# Nanobody design against an Inovirus Gp2 family protein

The target is an Inovirus Gp2 family protein from Holothuria leucospilota, possibly a single domain of it.

Target sequence: MASELGARQVRMVYLITYRKADCNVCNSREDFASKILSAFRSSGIKVMHWACSRENHQDGGHHYHMSVKLDQGRRWLRVKQTLEAEHSMKVNFSSTHVN

Starting nanobody, numbered sequentially along the chain: QVQLVESGGGLVQAGGSLRLSCAVSGRSFSHLAMGWFRQAPGKEREFVAGIIVIADQPYVADSAKGRFTISRDNAKNSVYLQMDSLKPEDTALYYCAAAPLSGLFSGSNEASYDYWGQGTQVTVSS

Predicted starting complex, target first:
């Protein structure tokens, strides 16, 4: 399990992971990406680049991953809270520094 | 499948204005990033402006900044490129392009866009 960033940390690049995704919340990479991008924008944050993927489990579950590069260093917590409040989507924010 | 139909091109005098339209069908409009590219004779195709539809987040190339505005109309599944203060060097074939939000995306990179229209000609006379 990748450790989540501290709530006050500021990054330009994040990895966002939705593990064991609820299919009633999110049913495609497009749906996942659209909710992520909308949540950043509603927090006043521009996303400049992204990469979105899905991993399928043998038990039929899905994990979604999205790396994002922002317009500048930004905190992440409000975006996570927006996704939880508006979409019931609990995601993990971590670093992509292993690039 | 996504189909893109451009319109609004034509002949205009320098200093004039045109609005290009791109109607989108075959897929959810809100789940696309849209772009406008142009290609002048003998030159490579270049990015002009784009928009992440769901976020209503525009991007405009430096060459078009202050003169061109991109917008969306969700009711008509369309994007528009408003081109003001046109110059002869804006003469080109203008293409509408669309990218899914999945996969890899960089808005000014034409390789990010999977779907392309046929283009609409813009000619600016001096």
């Amino acid at each position: 399990m990748a450790s989540e960033l501290g709530a006050r940390q500021v990054r330009m690049v994040y990895l966002i992971t939705y593990r064991k995704a609820d299919c009633n919340v999110c049913n495609s990479r497009e749906d996942f990406a659209s909710k992520i991008l909308s949540a950043f924008r509603s927090s006043g944050i521009k996303v400049m680049h992204w990469a979105c993927s899905r991993e399928n489990h043998q038990d039929g579950g899905h994990h979604y991953h999205m790396s994002v590069k922002l317009d500048q260093g930004r905190r992440w917590l409000r975006v996570k809270q927006t996704l939880e409040a508006e979409h019931s989507m609990k995601v993990n924010f971590s670093s992509t520094h292993v690039n | 499948q996504v189909q893109l139909v451009e319109s609004g091109g034509g002949l205009v005098q320098a200093g004039g204005s045109l609005r290009l339209s791109c109607a989108v069908s075959g897929r959810s409009f809100s789940h696309l990033a849209m772009g406008w590219f142009r290609q002048a004779p003998g030159k490579e195709r270049e990015f002009v402006a784009g928009i992440i539809v769901i976020a209503d987040q525009p991007y405009v190339a430096d060459s078009a900044k202050g003169r061109f505005t991109i917008s969306r109309d969700n009711a008509k599944n369309s994007v528009y490129l408003q081109m003001d203060s046109l110059k002869p060097e804006d003469t080109a074939l203008y293409y509408c392009a669309a990218a899914p939000l999945s996969g890899l995306f960089s808005g000014s990179n034409e390789a990010s866009y999977d779907y392309w229209g046929q283009g609409t000609q813009v000619t600016v006379s001096s």

Everything said here about structures and binding comes from computational prediction rather than measurement.

## CDR2 and the target's helical face

The first design makes the replacement A55I in CDR2, which is predicted to strengthen binding. A55 lies against target R41 and hydrogen-bonds to it through the backbone. Isoleucine keeps both contacts and also reaches target L37 and S38. Binder L101 loses touch with target A33, but covering more of the helix with a nonpolar side chain probably outweighs that. This design becomes the baseline.

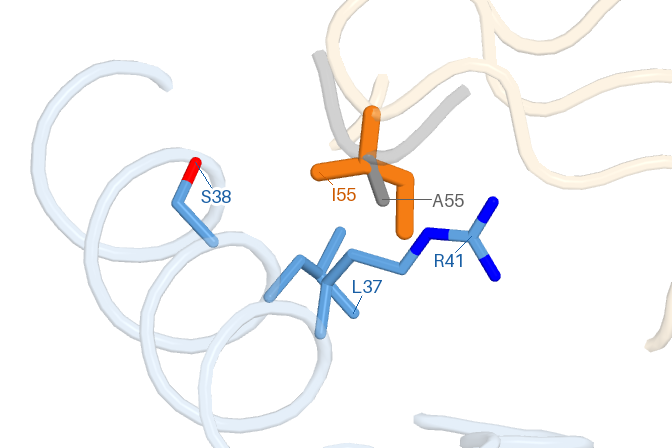
A55I beside target L37, S38 and R41, with the old side chain gray, the new one orange and target residues blue. Each close-up shows one of several predicted models, with close polar atoms joined by dashes; the description keeps to bonds found in a majority of the models.

Q57E, Y59L and P100R together are predicted to weaken binding. E57 gains a salt bridge with target R41 and stays against K46, but lacks the glutamine's hydrogen bond to the V47 backbone. L59 settles against target M48, while position 100 only grazes E30 as either proline or arginine. The salt bridge may be a poor trade for the hydrogen bond, though no single replacement can be blamed. The baseline stays.

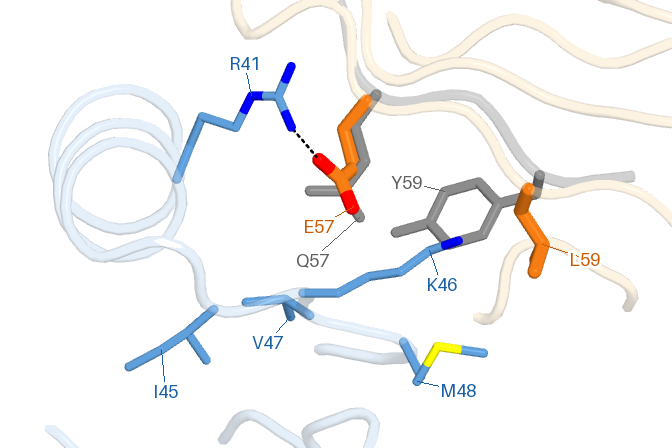
Q57E and Y59L with target R41, I45, K46, V47 and M48.

## CDR3 along the target strand

L104I with G107P is predicted to be helpful. L104 only brushes target W50 and A51, whereas isoleucine rests against A51. P107 hardly meets the target, much like the glycine, so any benefit from it may come from stiffening the loop. Elsewhere, binder I52 gains contact with target L37 as L101 loses it, and Q57 trades its bond to V47 for contact with R41. Both replacements carry forward.

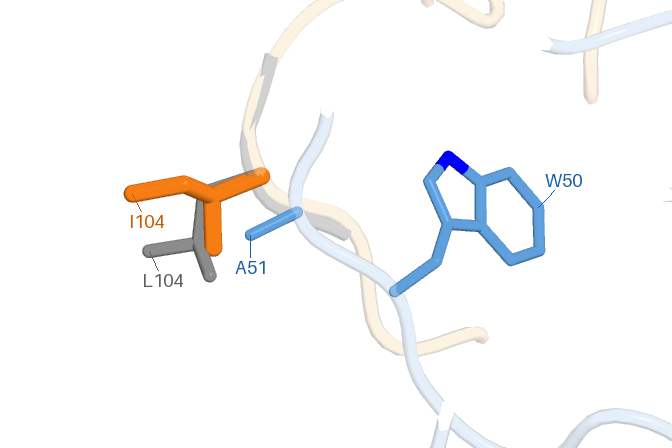
L104I next to target W50 and A51.

The next design, P58T with S106G, is predicted to strengthen binding. Position 58 goes from skimming target R41 and K46 to making a backbone hydrogen bond with K46, perhaps because threonine frees a backbone that proline constrains. Glycine gives up the serine's hydrogen bond and packing with target H49. Binder Q57 returns from R41 to the V47 backbone and S102 gains a backbone bond to target R29, while I52 and I54 ease off the helix. The H49 bond appears dispensable here, and this is the new baseline.

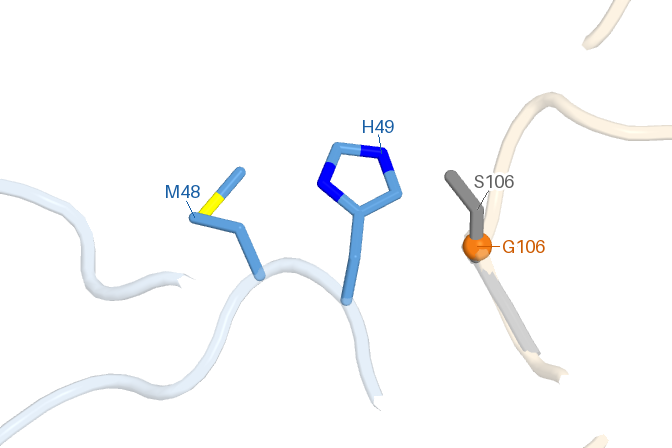
S106G beside target M48 and H49.

Combining L101T, S102N and G106R is predicted to weaken binding greatly. The model no longer places the nanobody reliably, so there are no new contacts to read. In the baseline, L101 lies against target S34, L37 and W50, and S102 against R29 and E30. Shortening the leucine plausibly removes a hydrophobic anchor, although the other replacements could contribute.

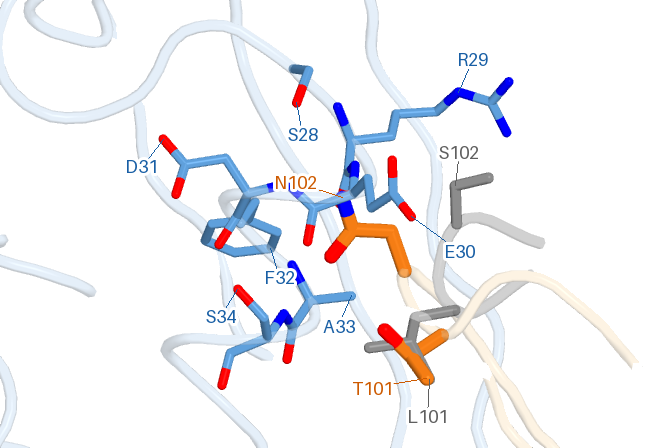
L101T and S102N laid onto the earlier design's pose, with target residues S28 through S34.

## CDR2 and position 107

I55L with T58G is predicted to be harmful. Leucine touches the same target residues as isoleucine (L37, S38 and R41), and glycine keeps the backbone bond to K46. Binder Q57 again leaves the V47 backbone for R41. The contacts explain little, but replacing two beta-branched residues may loosen CDR2.

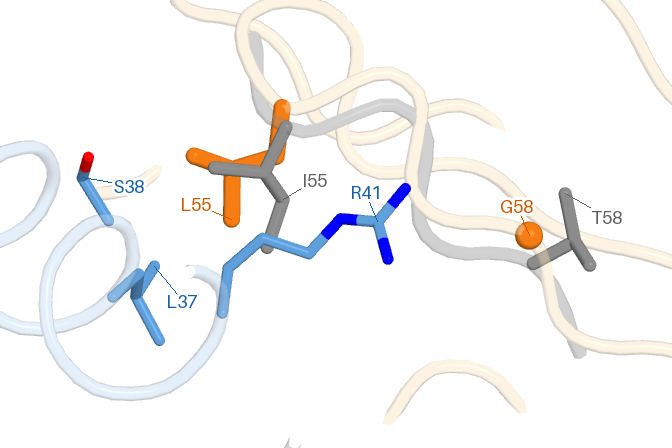
I55L against target L37, S38 and R41.

A design carrying I52V, D56L and P107I is predicted to weaken binding sharply. V52 still meets target W50, L56 keeps the backbone bond to R41, and I107 remains peripheral. The larger changes are indirect: binder G103 loses its main-chain pairing with target C52, S102 its bond to R29, and Q57 its bond to V47. Q57 gains a bond to R41, and L101 and I104 pick up contacts with target A33 and W50, respectively. These apparently do not compensate for a less well seated CDR3.

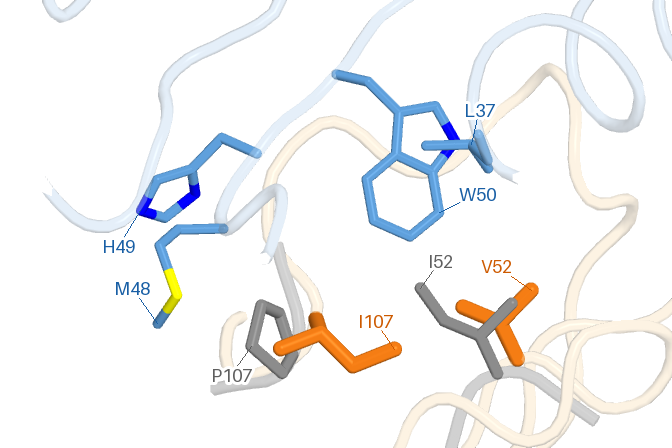
I52V and P107I with target L37, M48, H49 and W50.

On its own, I54F is predicted to be very harmful. I54 only grazes target S34, but the phenylalanine lands on V13, H49, S67, V68 and K69 because the whole nanobody docks differently. These contacts belong to another pose and do not add to the existing interface.

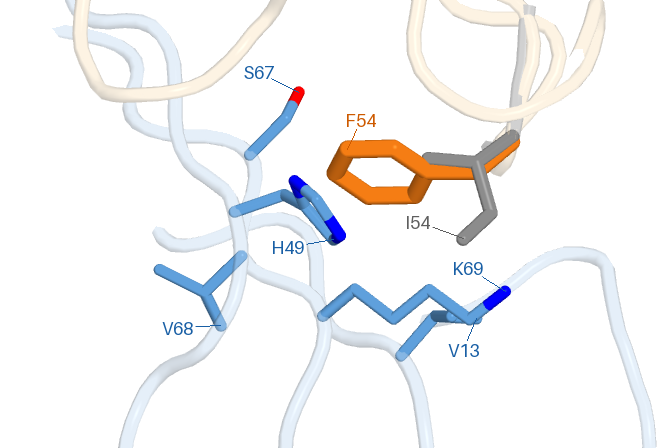
I54F with target V13, H49, S67, V68 and K69, the old binder laid onto the new pose.

P107H is predicted to weaken binding. Proline makes only glancing contact with target M48 and H49, while histidine hydrogen-bonds to the M48 backbone through both its main chain and its side chain. Since the added bonds bring no net gain, proline's likely value is in shaping the loop. The baseline keeps P107.

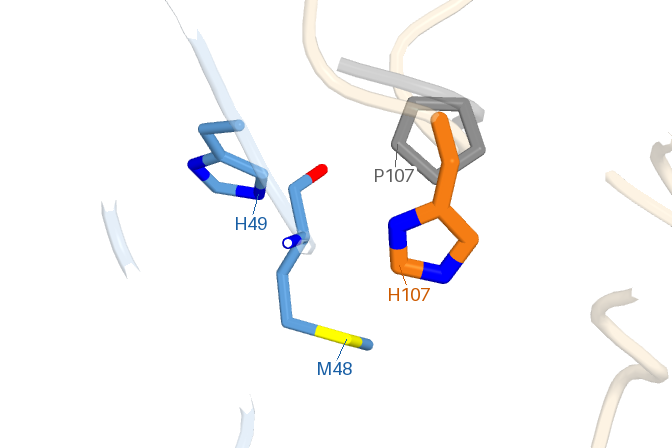
P107H beside target M48 and H49.

## Position 101 and the strand edge

D56G with L101S is predicted to be severely harmful, and no dependable pose emerges. In the baseline, D56 makes a backbone bond to target R41, and L101 bridges the helix and W50. A small polar serine is probably a poor match for the nonpolar surface of L37 and W50, though G56 may also matter.

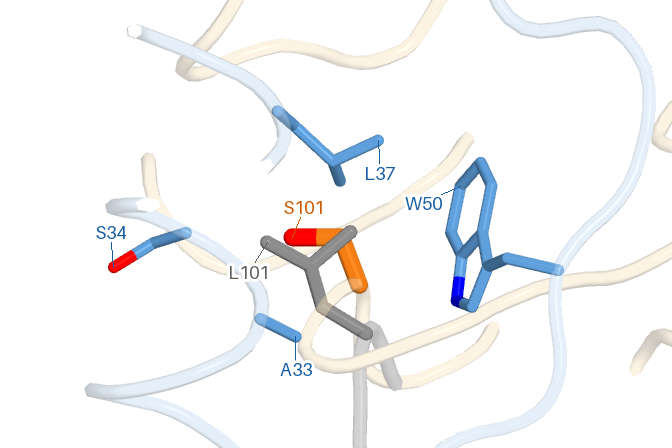
L101S laid onto the earlier design's pose, with target A33, S34, L37 and W50.

L101G alone is predicted to weaken binding drastically. Glycine could in principle keep the backbone bond to target W50, but it has nothing to set against S34, L37 or the tryptophan ring, and the model finds no settled placement. This isolates position 101 and suggests that its side chain anchors the interface.

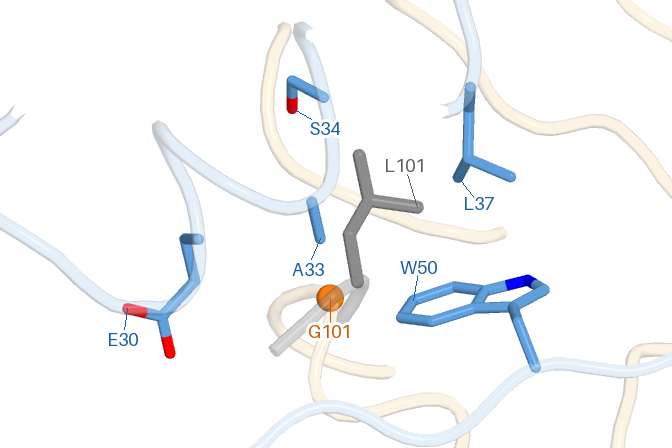
L101G with target E30, A33, S34, L37 and W50.

Together, R27L, Y59F and F105K are predicted to be strongly harmful. In CDR1, leucine loses the arginine's salt bridge with target E30 and finds no lasting contact. F59 still lies against target K46 and M48 but lacks the hydroxyl that presumably bonds to the V47 backbone. K105 retains main-chain pairing and packing with W50, though it puts a charge by the ring. Binder S102 also loses its bond to target R29. The missing polar contacts are plausible causes, but their effects cannot be separated.

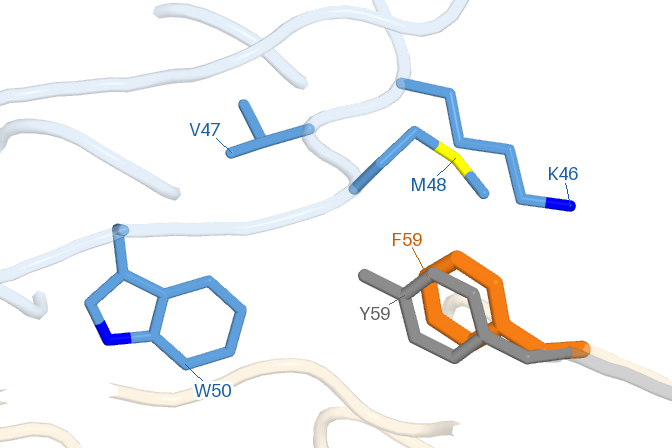
Y59F with target K46, V47, M48 and W50.

For D56I with G103E, the prediction is much weaker binding. I56 preserves the backbone bond to target R41. E103 forms a salt bridge with target R29 but gives up the glycine's main-chain pairing with C52. Binder R27 also parts from E30, and Q57 from V47. A side chain at 103 may keep the loop from lying close along the strand.

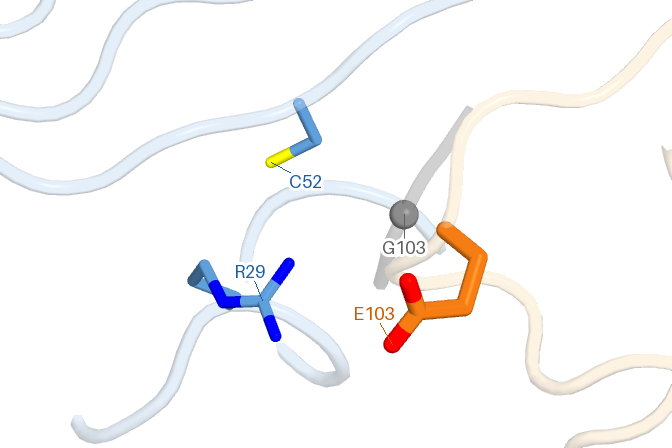
G103E with target R29 and C52.

The combination of I55D, L101I and F105Y is predicted to weaken binding substantially. D55 keeps the backbone bond to target R41 but loses the packing along the helix. I101 retains its backbone bond to W50, yet touches A33 in place of S34, L37 and W50, and Y105 shifts its packing from W50 to A51. Binder I104 gains a backbone bond and packing with W50, and Q57 meets R41, but the links from R27 to E30, Q57 to V47 and G103 to C52 all go. Lost hydrophobic cover over L37 is a likely contributor.

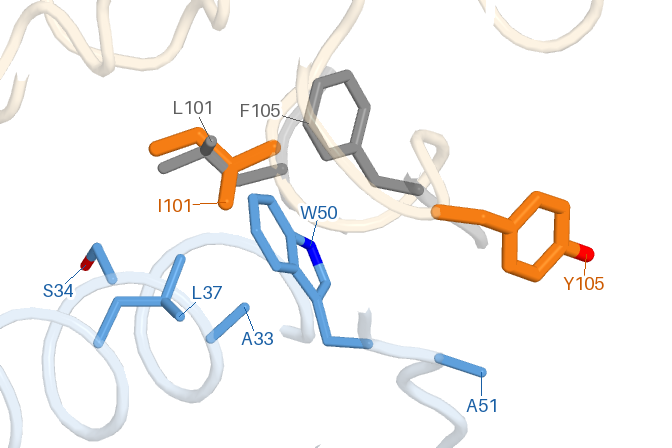
L101I and F105Y with target A33, S34, L37, W50 and A51.

I104S with F105Y is predicted to be harmless, leaving binding about the same. Serine still contacts target A51, and tyrosine keeps both main-chain pairing and packing with W50. Position 104 therefore seems not to need a large hydrophobe, and F105Y is unlikely to be the main problem in the previous design. Neither replacement is adopted.

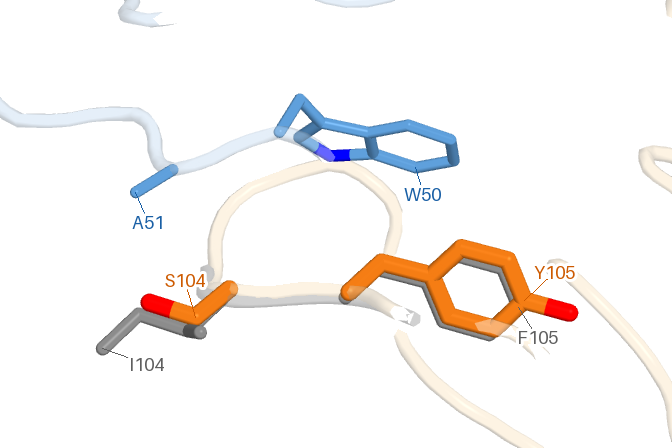
F105Y and I104S beside target W50 and A51.

## Around target R29

I52V, I54F and S102D together are predicted to strengthen binding. V52 stays on target W50, and F54 now lies against S34 and S38, while binder L101 loses contact with S34. D102 keeps the serine's backbone bond to target R29 and its packing with R29 and E30, and adds a salt bridge to R29. That bridge may help hold the pose, allowing the phenylalanine that redirects docking on its own to fit the helix here. The credit cannot be divided, and all three replacements enter the baseline.

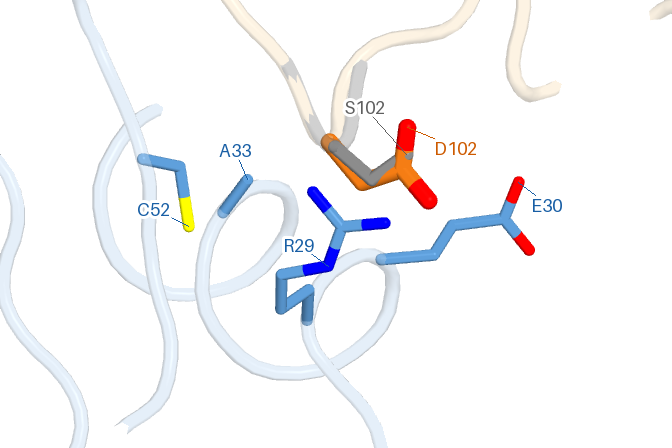
S102D with target R29, E30, A33 and C52.

D102N with P107I is predicted to be highly harmful. The nanobody adopts another pose, in which N102 leaves target R29 and E30 to hydrogen-bond with the backbone of M48 and W50, and I107 merely grazes S53. This fits the idea that the negative charge steadies the pose, but loss of the proline could be responsible too.

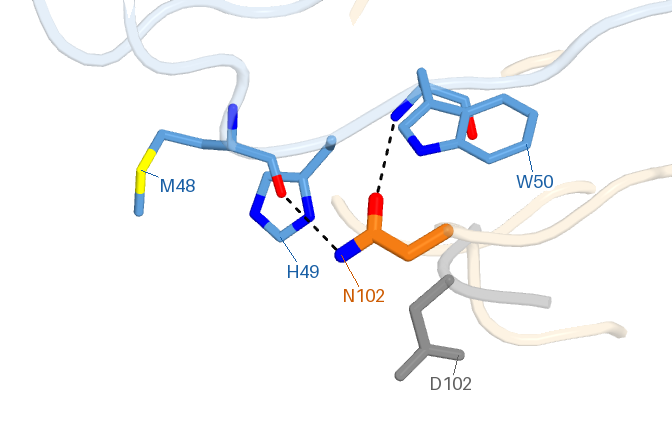
D102N with target M48, H49 and W50, the old binder laid onto the new pose.

## What the target wants from a binder

The best design overall carries I52V, I54F, A55I, P58T, S102D, L104I, S106G and G107P. It is predicted to bind far more strongly than the starting nanobody, with a confidently modelled interface.

Final sequence: QVQLVESGGGLVQAGGSLRLSCAVSGRSFSHLAMGWFRQAPGKEREFVAGIVVFIDQTYVADSAKGRFTISRDNAKNSVYLQMDSLKPEDTALYYCAAAPLDGIFGPSNEASYDYWGQGTQVTVSS

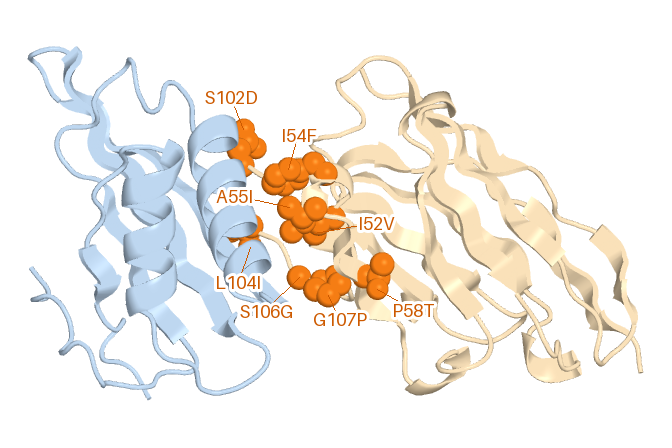
The final complex, with the target pale blue, the binder pale orange and side chains that differ from the start as orange spheres.

The predictions favor hydrophobic cover over target L37 and W50. The clearest requirements are leucine at binder position 101 and a substantial nonpolar side chain, best seen with isoleucine, at 55. V52 and an aromatic residue at 105 also rest on W50. Phenylalanine at 54 is favored only in the company of V52 and D102.

They also favor a CDR3 that pairs main chain to main chain with target W50 and C52, with glycine at 103 and proline at 107. Position 104 appears tolerant, and 106 can do without a side chain. Around this core, the favored design sets binder D102 against target R29 and R27 against E30, while Q57, T58 and Y59 hydrogen-bond to the loop at target K46 and V47.

The modelled results argue against small or polar residues at 101, against replacing P107, and against gaining a salt bridge at the cost of an existing hydrogen bond to the target backbone.